Sequence changes in a minibinder against the flagellar export chaperone FliS

The target was the flagellar export chaperone FliS from Holophagaceae.

Target sequence: MYEHPGRHAADHYLTHRIQGASAEQLAAMLLEGGQRFIHLTLKAMAEHDLVGQANYVGRAADIIFGLKERLNHDEGGELVDNLVRIYDWWTEELYDGSQKNQPERLQRIITQMGEFKTTWEQLHRQKTTKDQAPKATGSIDELSV

Starting binder sequence: MSLFDKSRKLLSTKSTDKKSKKKAKKLIKELLKKKRKINPDDPKQREEGKEIAKLLIAMAFKYYFKPIQ

The predicted pose of the binder on its target:
């Protein structure tokens, strides 16, 4: 049976970094990994390192595919469908923004991944103060459509 | 208890059993309905929409994201 290459890369990343973590902790760590590879893509773009750019953009895309593959599509309904559309949009923006040397499009993905990660961390951790991380704006608004 | 309070309480439990999933599906439906009625040009409603979206993301990761093994 054929397996998607991005599935293997995401599983390998998780196995090396996290054992015993909950599903939501794994999602947050994948989001952090995605942000890291997009930052490396941006650095490679600025340095005109075409080989590095292609490598890091591919690794970021593999992480996004891993996020999508780990969603329970059979039970998901509208909410999971909306998340799939967001992940597909991230992948399209990642490749197109990288290809067109438009770093602001990649930076927007980093910001949205951070909003997803921060949202979960605040709800799960329940810090003792109300000193919150910056609020999510763009990606969260897309969930309703 | 408000829709937001119910959602936060459910998210704070550790259980993801079938009863909790059924509760989550009901709350997600209500949260999505409320999100669709948000007028994003109204700053107060825009802030409420952000809170709704945060709850939806947390529920998706808690109930619809597969763990390793």

All structures and binding outcomes described here came from computed models of the complex, and none was measured.

Design 1. The starting binder received Lys25Asn and Ala53Tyr. Lys25, in its second helix, had grazed target Glu75, while Ala53, in its third, had no consistent contact. The modelled interaction became much weaker, and the binder could not be placed reliably. Losing a positive charge near Glu75 or crowding the interface with a large ring could have been responsible, but the two were not separated.

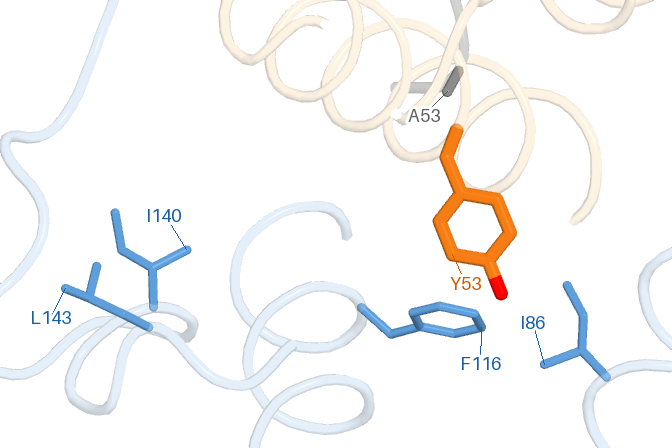
Ala53Tyr near target Ile86, Phe116, Ile140 and Leu143, with the old side chain in gray, the new one in orange and target residues in blue. Each close-up shows one of several predicted models, with close polar atoms joined by dashes; some don't hold up in repeat predictions, and the text doesn't count them.

Design 2. Ala53Val and Ala58Leu enlarged two side chains in the binder's third helix. Ala53 had no regular partner, and Ala58 had rested against target Trp120. A much weaker modelled interaction followed, with no dependable binding position. A leucine may not have fitted where alanine met the tryptophan, although the valine could also have contributed.

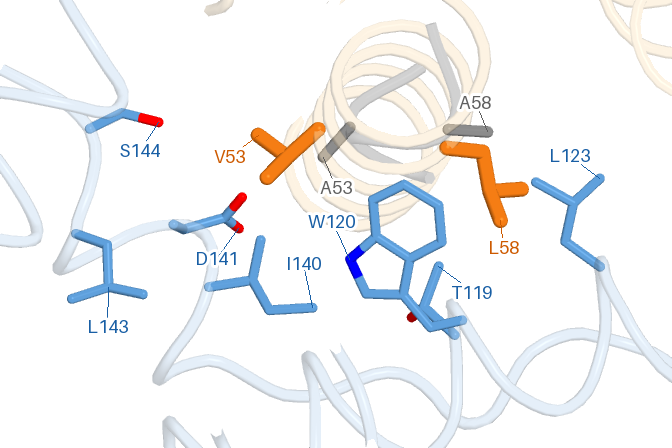
Ala58Leu and Ala53Val with target Thr119, Trp120, Leu123 and Ile140.

Design 3. Gln69Asn shortened the binder's last residue, which had made no lasting contact with the target. The modelled interaction was essentially unchanged. Asn69 also stayed free, as might be expected of a similar amide at a loose chain end. Binder Ile57 picked up target Thr119 and binder Phe61 picked up target Phe116, without evident benefit.

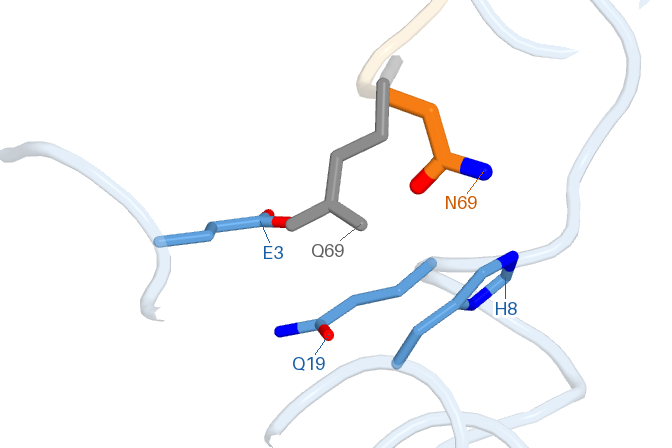
Gln69Asn with target Glu3, His8 and Gln19.

Design 4. Lys35His replaced a lysine in the binder's second helix that had no stable target partner. The modelled interaction weakened, and the binder's position became uncertain. The contacts did not explain this result, and the starting sequence remained the working design.

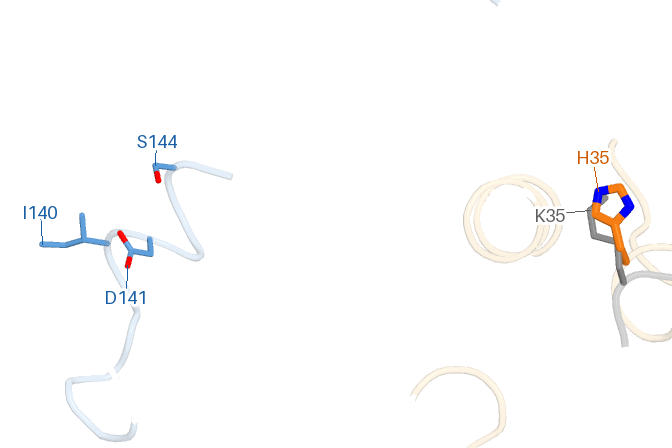
Lys35His with target Ile140, Asp141 and Ser144.

Design 5. Leu32His altered a residue in the binder's second helix that had lain against target Glu78. This made the modelled interaction much stronger. His32 kept that contact, reached target Leu79 and formed a hydrogen bond to the backbone of Val145, the target's last residue. Binder Phe61 also gained contact with target Phe116. A ring able both to pack and to hydrogen-bond probably suited this partly polar site better than leucine, and may have steadied the target's tail. This became the working design.

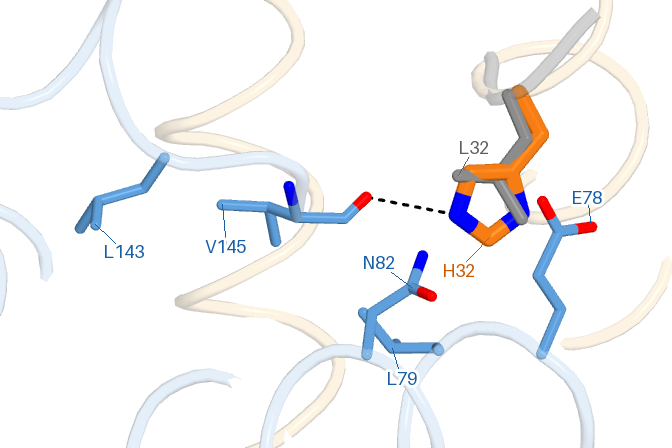
Leu32His with target Glu78, Leu79, Asn82 and Val145.

Design 6. Ala53Thr was introduced in the binder's third helix, where the alanine now brushed target Ile140 and Val145. There was no appreciable shift in the modelled interaction. Thr53 packed against both residues, so a small branched side chain could fit here, though burying its hydroxyl may have offset the added contact. Alanine was retained.

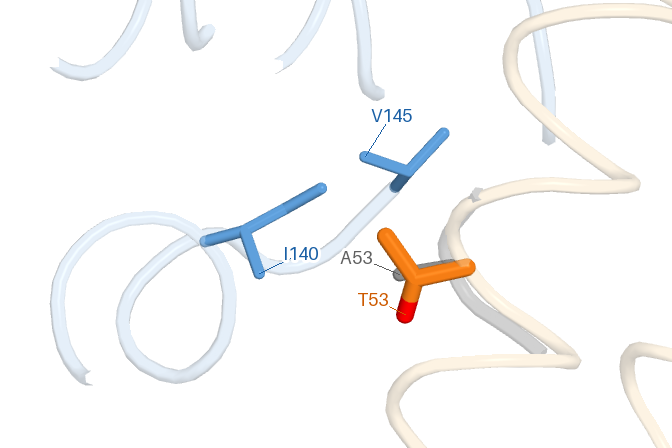
Ala53Thr with target Ile140 and Val145.

Design 7. Ala53Phe was combined with Lys62Arg, both in the binder's third helix. Ala53 had lightly touched target Ile140 and Val145, and Lys62 had lain against target Glu24. The pair weakened the modelled interaction. Phe53 contacted target Phe116, Ile140 and Val145, while Arg62 formed a salt bridge with Glu24. Since that charge pairing looked favorable, crowding by the ring was the likelier cause. This would agree with the tyrosine in design 1, but neither ring was tested alone.

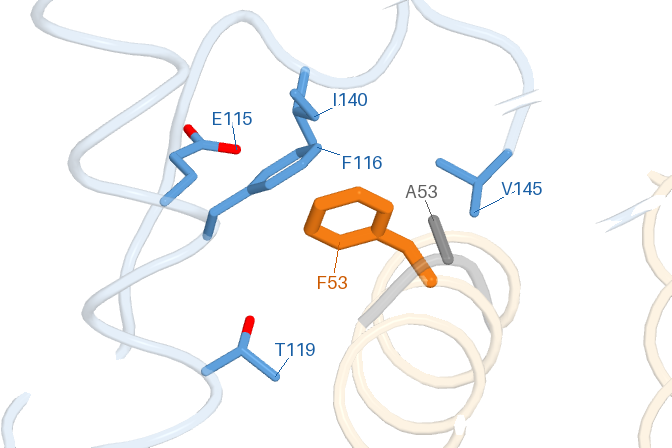
Ala53Phe with target Phe116, Thr119, Ile140 and Val145.

Design 8. Lys25Asp reversed a charge in the binder's second helix, and Ile57Val shortened a side chain in its third. Lys25 had only skimmed target Glu75, whereas Ile57 had packed against target Phe116, Thr119 and Val145. The modelled interaction was far weaker, and no reliable arrangement emerged. Aspartate might have repelled Glu75, and valine might have left the largely nonpolar site underfilled. Design 1 had also removed the Lys25 charge, again alongside another change.

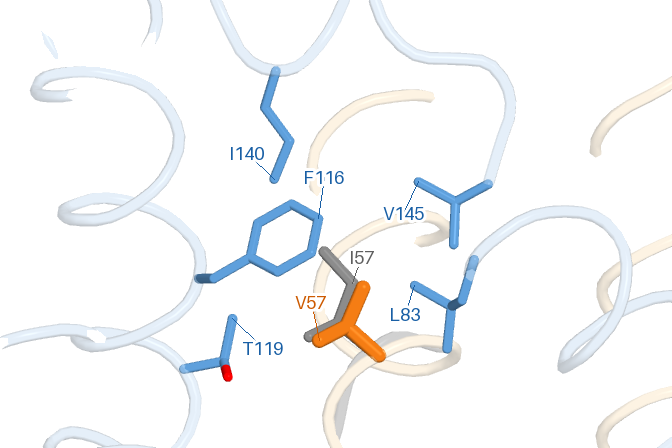
Ile57Val overlaid on the working design's pose, with target Leu83, Phe116, Thr119 and Val145.

Design 9. Phe65Thr and Ile68Met were made in the binder's terminal loop. Phe65 had contacted target Ala23, Leu26, Ala27, Leu67 and Arg70, and Ile68 had touched target Leu26. The modelled interaction stayed about level. Thr65 kept only Arg70, while Met68 reached both Leu14 and Leu26 of the target. Binder Lys66 gained contact with target Leu71, and binder Pro67 lost its backbone hydrogen bond to Arg70. Either gains offset losses or the phenylalanine mattered less than its contacts suggested. Neither change was kept.

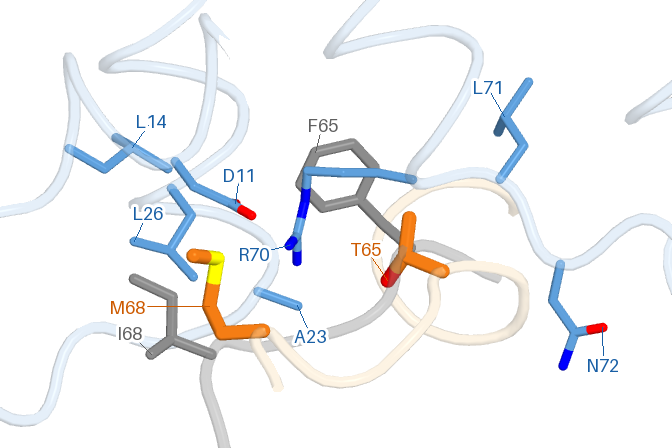
Phe65Thr and Ile68Met with target Leu14, Ala23, Leu26 and Arg70.

Design 10. Lys50Leu and Phe61Ser both fell in the binder's third helix. Lys50 had lain beside target Asp141, and Phe61 had nestled among target Ala27, Leu31 and Phe116. Together they greatly weakened the modelled interaction and left the binding position unresolved. Serine presumably could not fill the ring's hydrophobic site, and leucine offered no charge to complement the aspartate. Their separate effects were unknown.

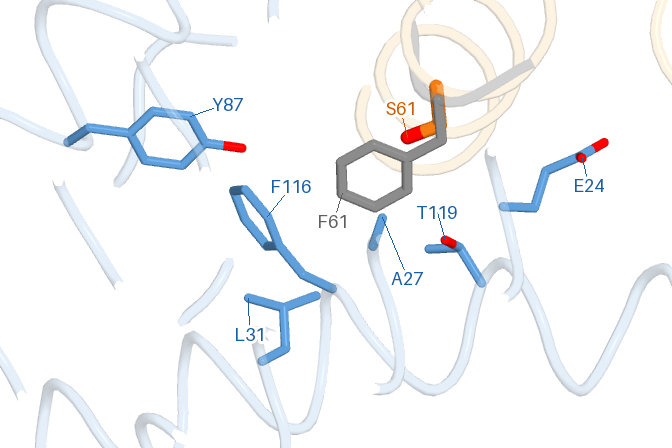
Phe61Ser overlaid on the working design's pose, with target Ala27, Leu31, Tyr87 and Phe116.

Design 11. Tyr63Phe removed a hydroxyl at the end of the binder's third helix, and Ile68Ala trimmed its terminal loop. Tyr63 had no persistent target contact, and Ile68 had rested on target Leu26. The modelled interaction grew stronger. Phe63 still had no partner and Ala68 still touched Leu26, so the contacts gave no clear reason for the gain. Both changes entered the working design.

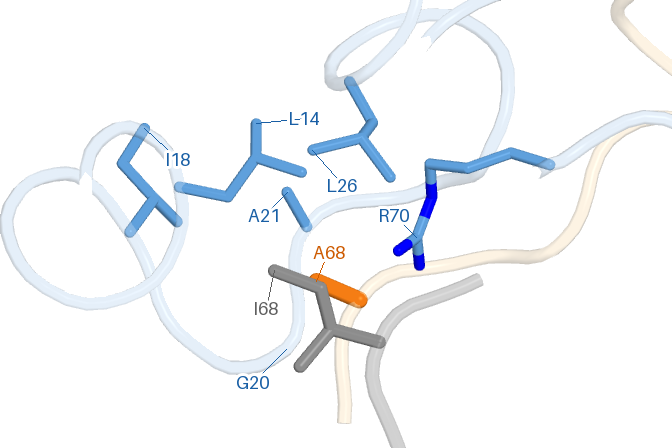
Ile68Ala with target Leu14, Ile18, Leu26 and Arg70.

Design 12. Lys50His and Leu55Lys were placed in the binder's third helix. Lys50 had contacted target Asp141, while Leu55 had made only glancing contact with target Leu123. The result was a far weaker modelled interaction with no trustworthy placement. As in design 10, position 50 lost a dependable positive charge beside the aspartate. A lysine at 55 might also have disturbed nonpolar packing, so neither change could be singled out.

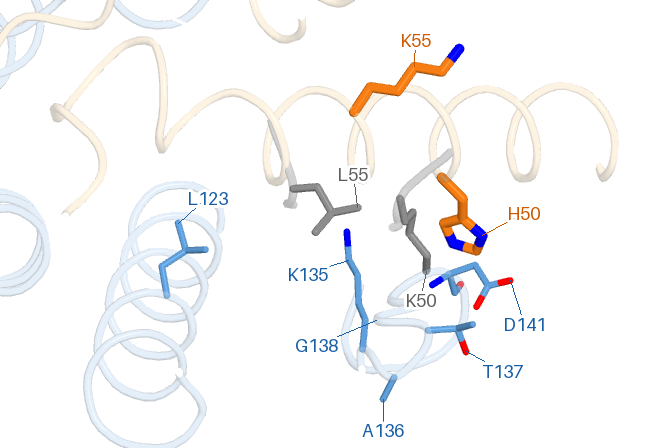
Lys50His and Leu55Lys with target Leu123, Lys135 and Asp141.

Design 13. Phe61Tyr was paired with Lys62Arg in the binder's third helix. Phe61 had packed against target Glu24, Ala27, Leu31 and Phe116, and Lys62 had just reached target Glu24 and Trp120. These changes strengthened the modelled interaction. Tyr61 kept the three nonpolar contacts and hydrogen-bonded to target Tyr87, while Arg62 formed a salt bridge with Glu24. Contact with target Ile140 was gained by binder Ile57 and lost by binder Lys54, and binder Phe65 reached target Leu71. Adding polar bonds while preserving the ring's packing probably helped, although the same salt bridge had accompanied a loss in design 7. Both changes were carried forward.

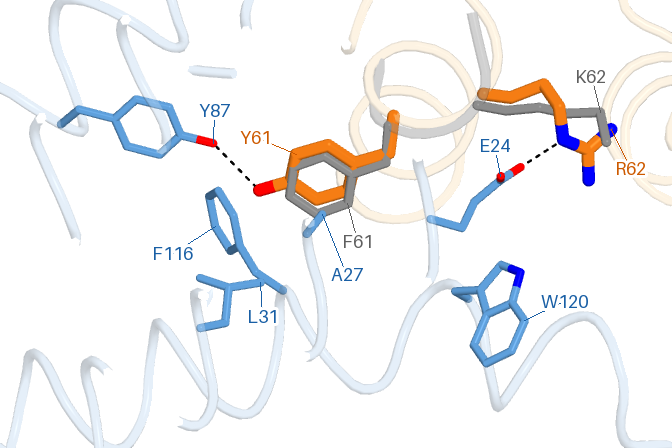
Phe61Tyr and Lys62Arg with target Glu24, Ala27, Leu31, Tyr87 and Phe116.

Design 14. Tyr61Leu and Tyr64Asn replaced two of the binder's aromatic residues. Tyr61 had bonded to target Tyr87 and packed against Ala27, Leu31 and Phe116. Tyr64, just past the third helix, had covered target Glu75, Gly76 and Val80 and shared a backbone hydrogen bond with target Asn72. The modelled interaction weakened sharply, with no settled binding position. The smaller replacements probably left gaps, and leucine could not bond to Tyr87, but either change might have dominated.

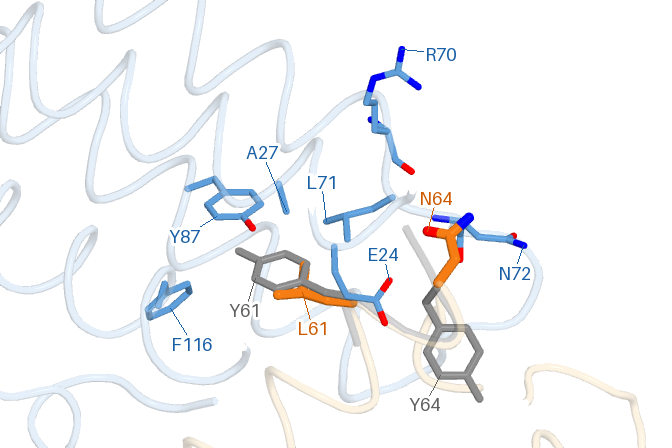
Tyr64Asn and Tyr61Leu overlaid on the working design's pose, with target Ala27, Asn72, Tyr87 and Phe116.

Design 15. Lys54Ser and Tyr64Ser put serines in the binder's third helix and the following loop. Lys54 had leaned on target Thr119 and hydrogen-bonded to Gln122, and Tyr64 had held its contacts with target Asn72, Glu75, Gly76 and Val80. A much weaker modelled interaction resulted, and the complex was poorly defined. Serine was probably too short to replace either side chain. Both losses of Tyr64 thus pointed to a role for its ring, though neither isolated it.

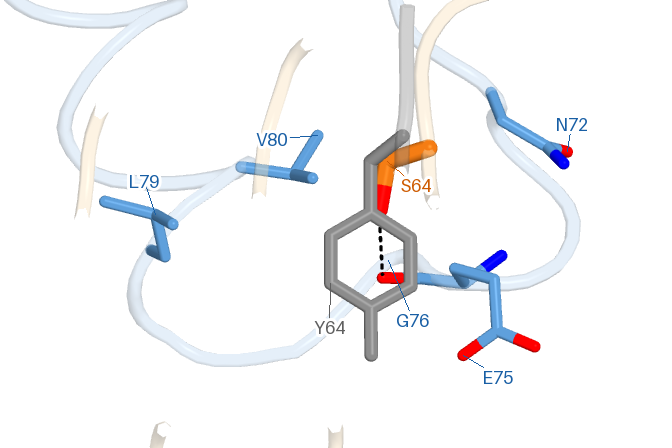
Tyr64Ser with target Asn72, Glu75, Gly76 and Val80.

Design 16. Leu11Arg changed the binder's first helix and Leu56Ile its third. Leu11 had packed against target Leu123, and Leu56 against target Leu79 and Val145. The modelled interaction became far weaker, and the binder found no convincing position. Arginine would have brought charge to a leucine pairing, while isoleucine, branching closer to the backbone, might have fitted less well. The effects could not be told apart.

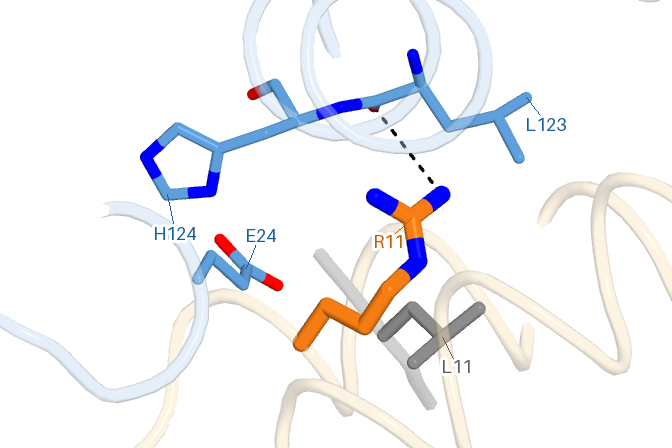
Leu11Arg with target Glu24, Leu123 and His124.

Design 17. Ile57Arg was made in the binder's third helix, where isoleucine had contacted target Phe116, Thr119, Ile140 and Val145. The modelled interaction was weaker. Arg57 kept Phe116 and Val145 and hydrogen-bonded to Thr119, but no longer touched Ile140. Binder Arg46 and Lys50 both lost target Asp141. New contacts from binder Leu11 to target Trp120, and from binder Lys35 to target Leu143 and the Val145 backbone, did not compensate. The long, charged side chain probably fitted this nonpolar site less snugly and shifted the target's tail.

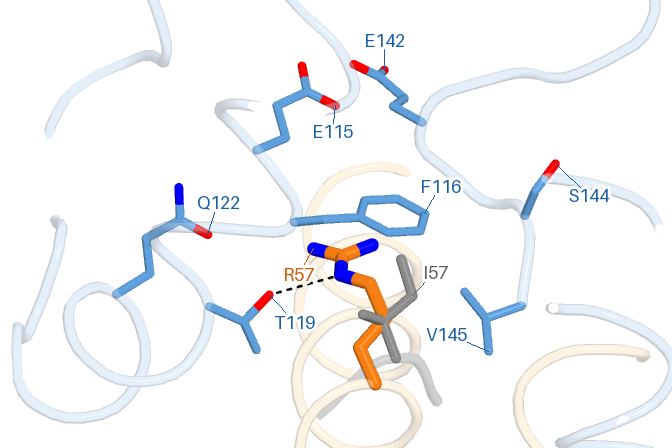
Ile57Arg with target Phe116, Thr119, Gln122 and Val145.

Design 13 was the best overall, carrying Leu32His, Phe61Tyr, Lys62Arg, Tyr63Phe and Ile68Ala. Its modelled interaction was much stronger than that of the starting binder, and its interface was predicted with confidence.

Final binder sequence: MSLFDKSRKLLSTKSTDKKSKKKAKKLIKELHKKKRKINPDDPKQREEGKEIAKLLIAMAYRFYFKPAQ

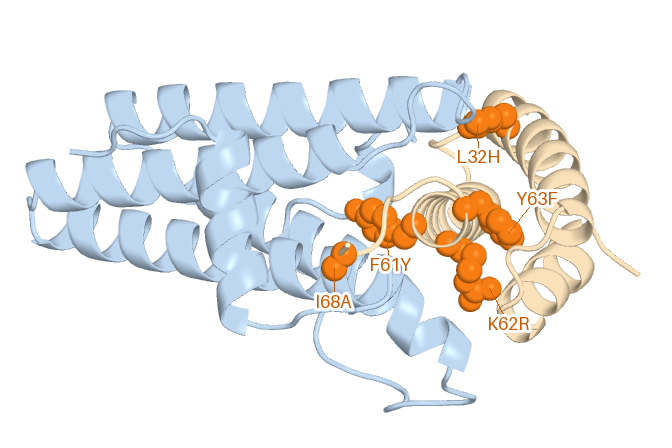
The final complex, with the target in pale blue, the binder in pale orange and side chains that differ from the start as orange spheres.

The predictions favored a nonpolar center with polar bonds around it. The clearest gain came from histidine at binder position 32, beside target Glu78 and Leu79 and bonded to the Val145 backbone. Binder Ile57 against target Phe116 and the tail was preferred to arginine. Evidence from paired changes favored tyrosine at binder position 61, filling the site at target Ala27, Leu31 and Phe116 and reaching Tyr87, together with arginine at 62 facing target Glu24. It also supported keeping binder Tyr64 over target Gly76 and Val80, and leucines at binder positions 11 and 56 against target Leu123 and Leu79.

At the edges, the best model paired binder Arg36 with target Glu78, Arg46 and Lys50 with Asp141, and Lys54 with Gln122. The binder's loop was more tolerant at positions 65, 68 and 69, and Ala68 was favored in combination with Phe63. The predictions argued against histidine at binder position 35 and, less directly, against large rings at 53, added bulk at 58, shortening Ile57, removing the rings at 61 or 64, and giving up the positive charges at 25 or 50.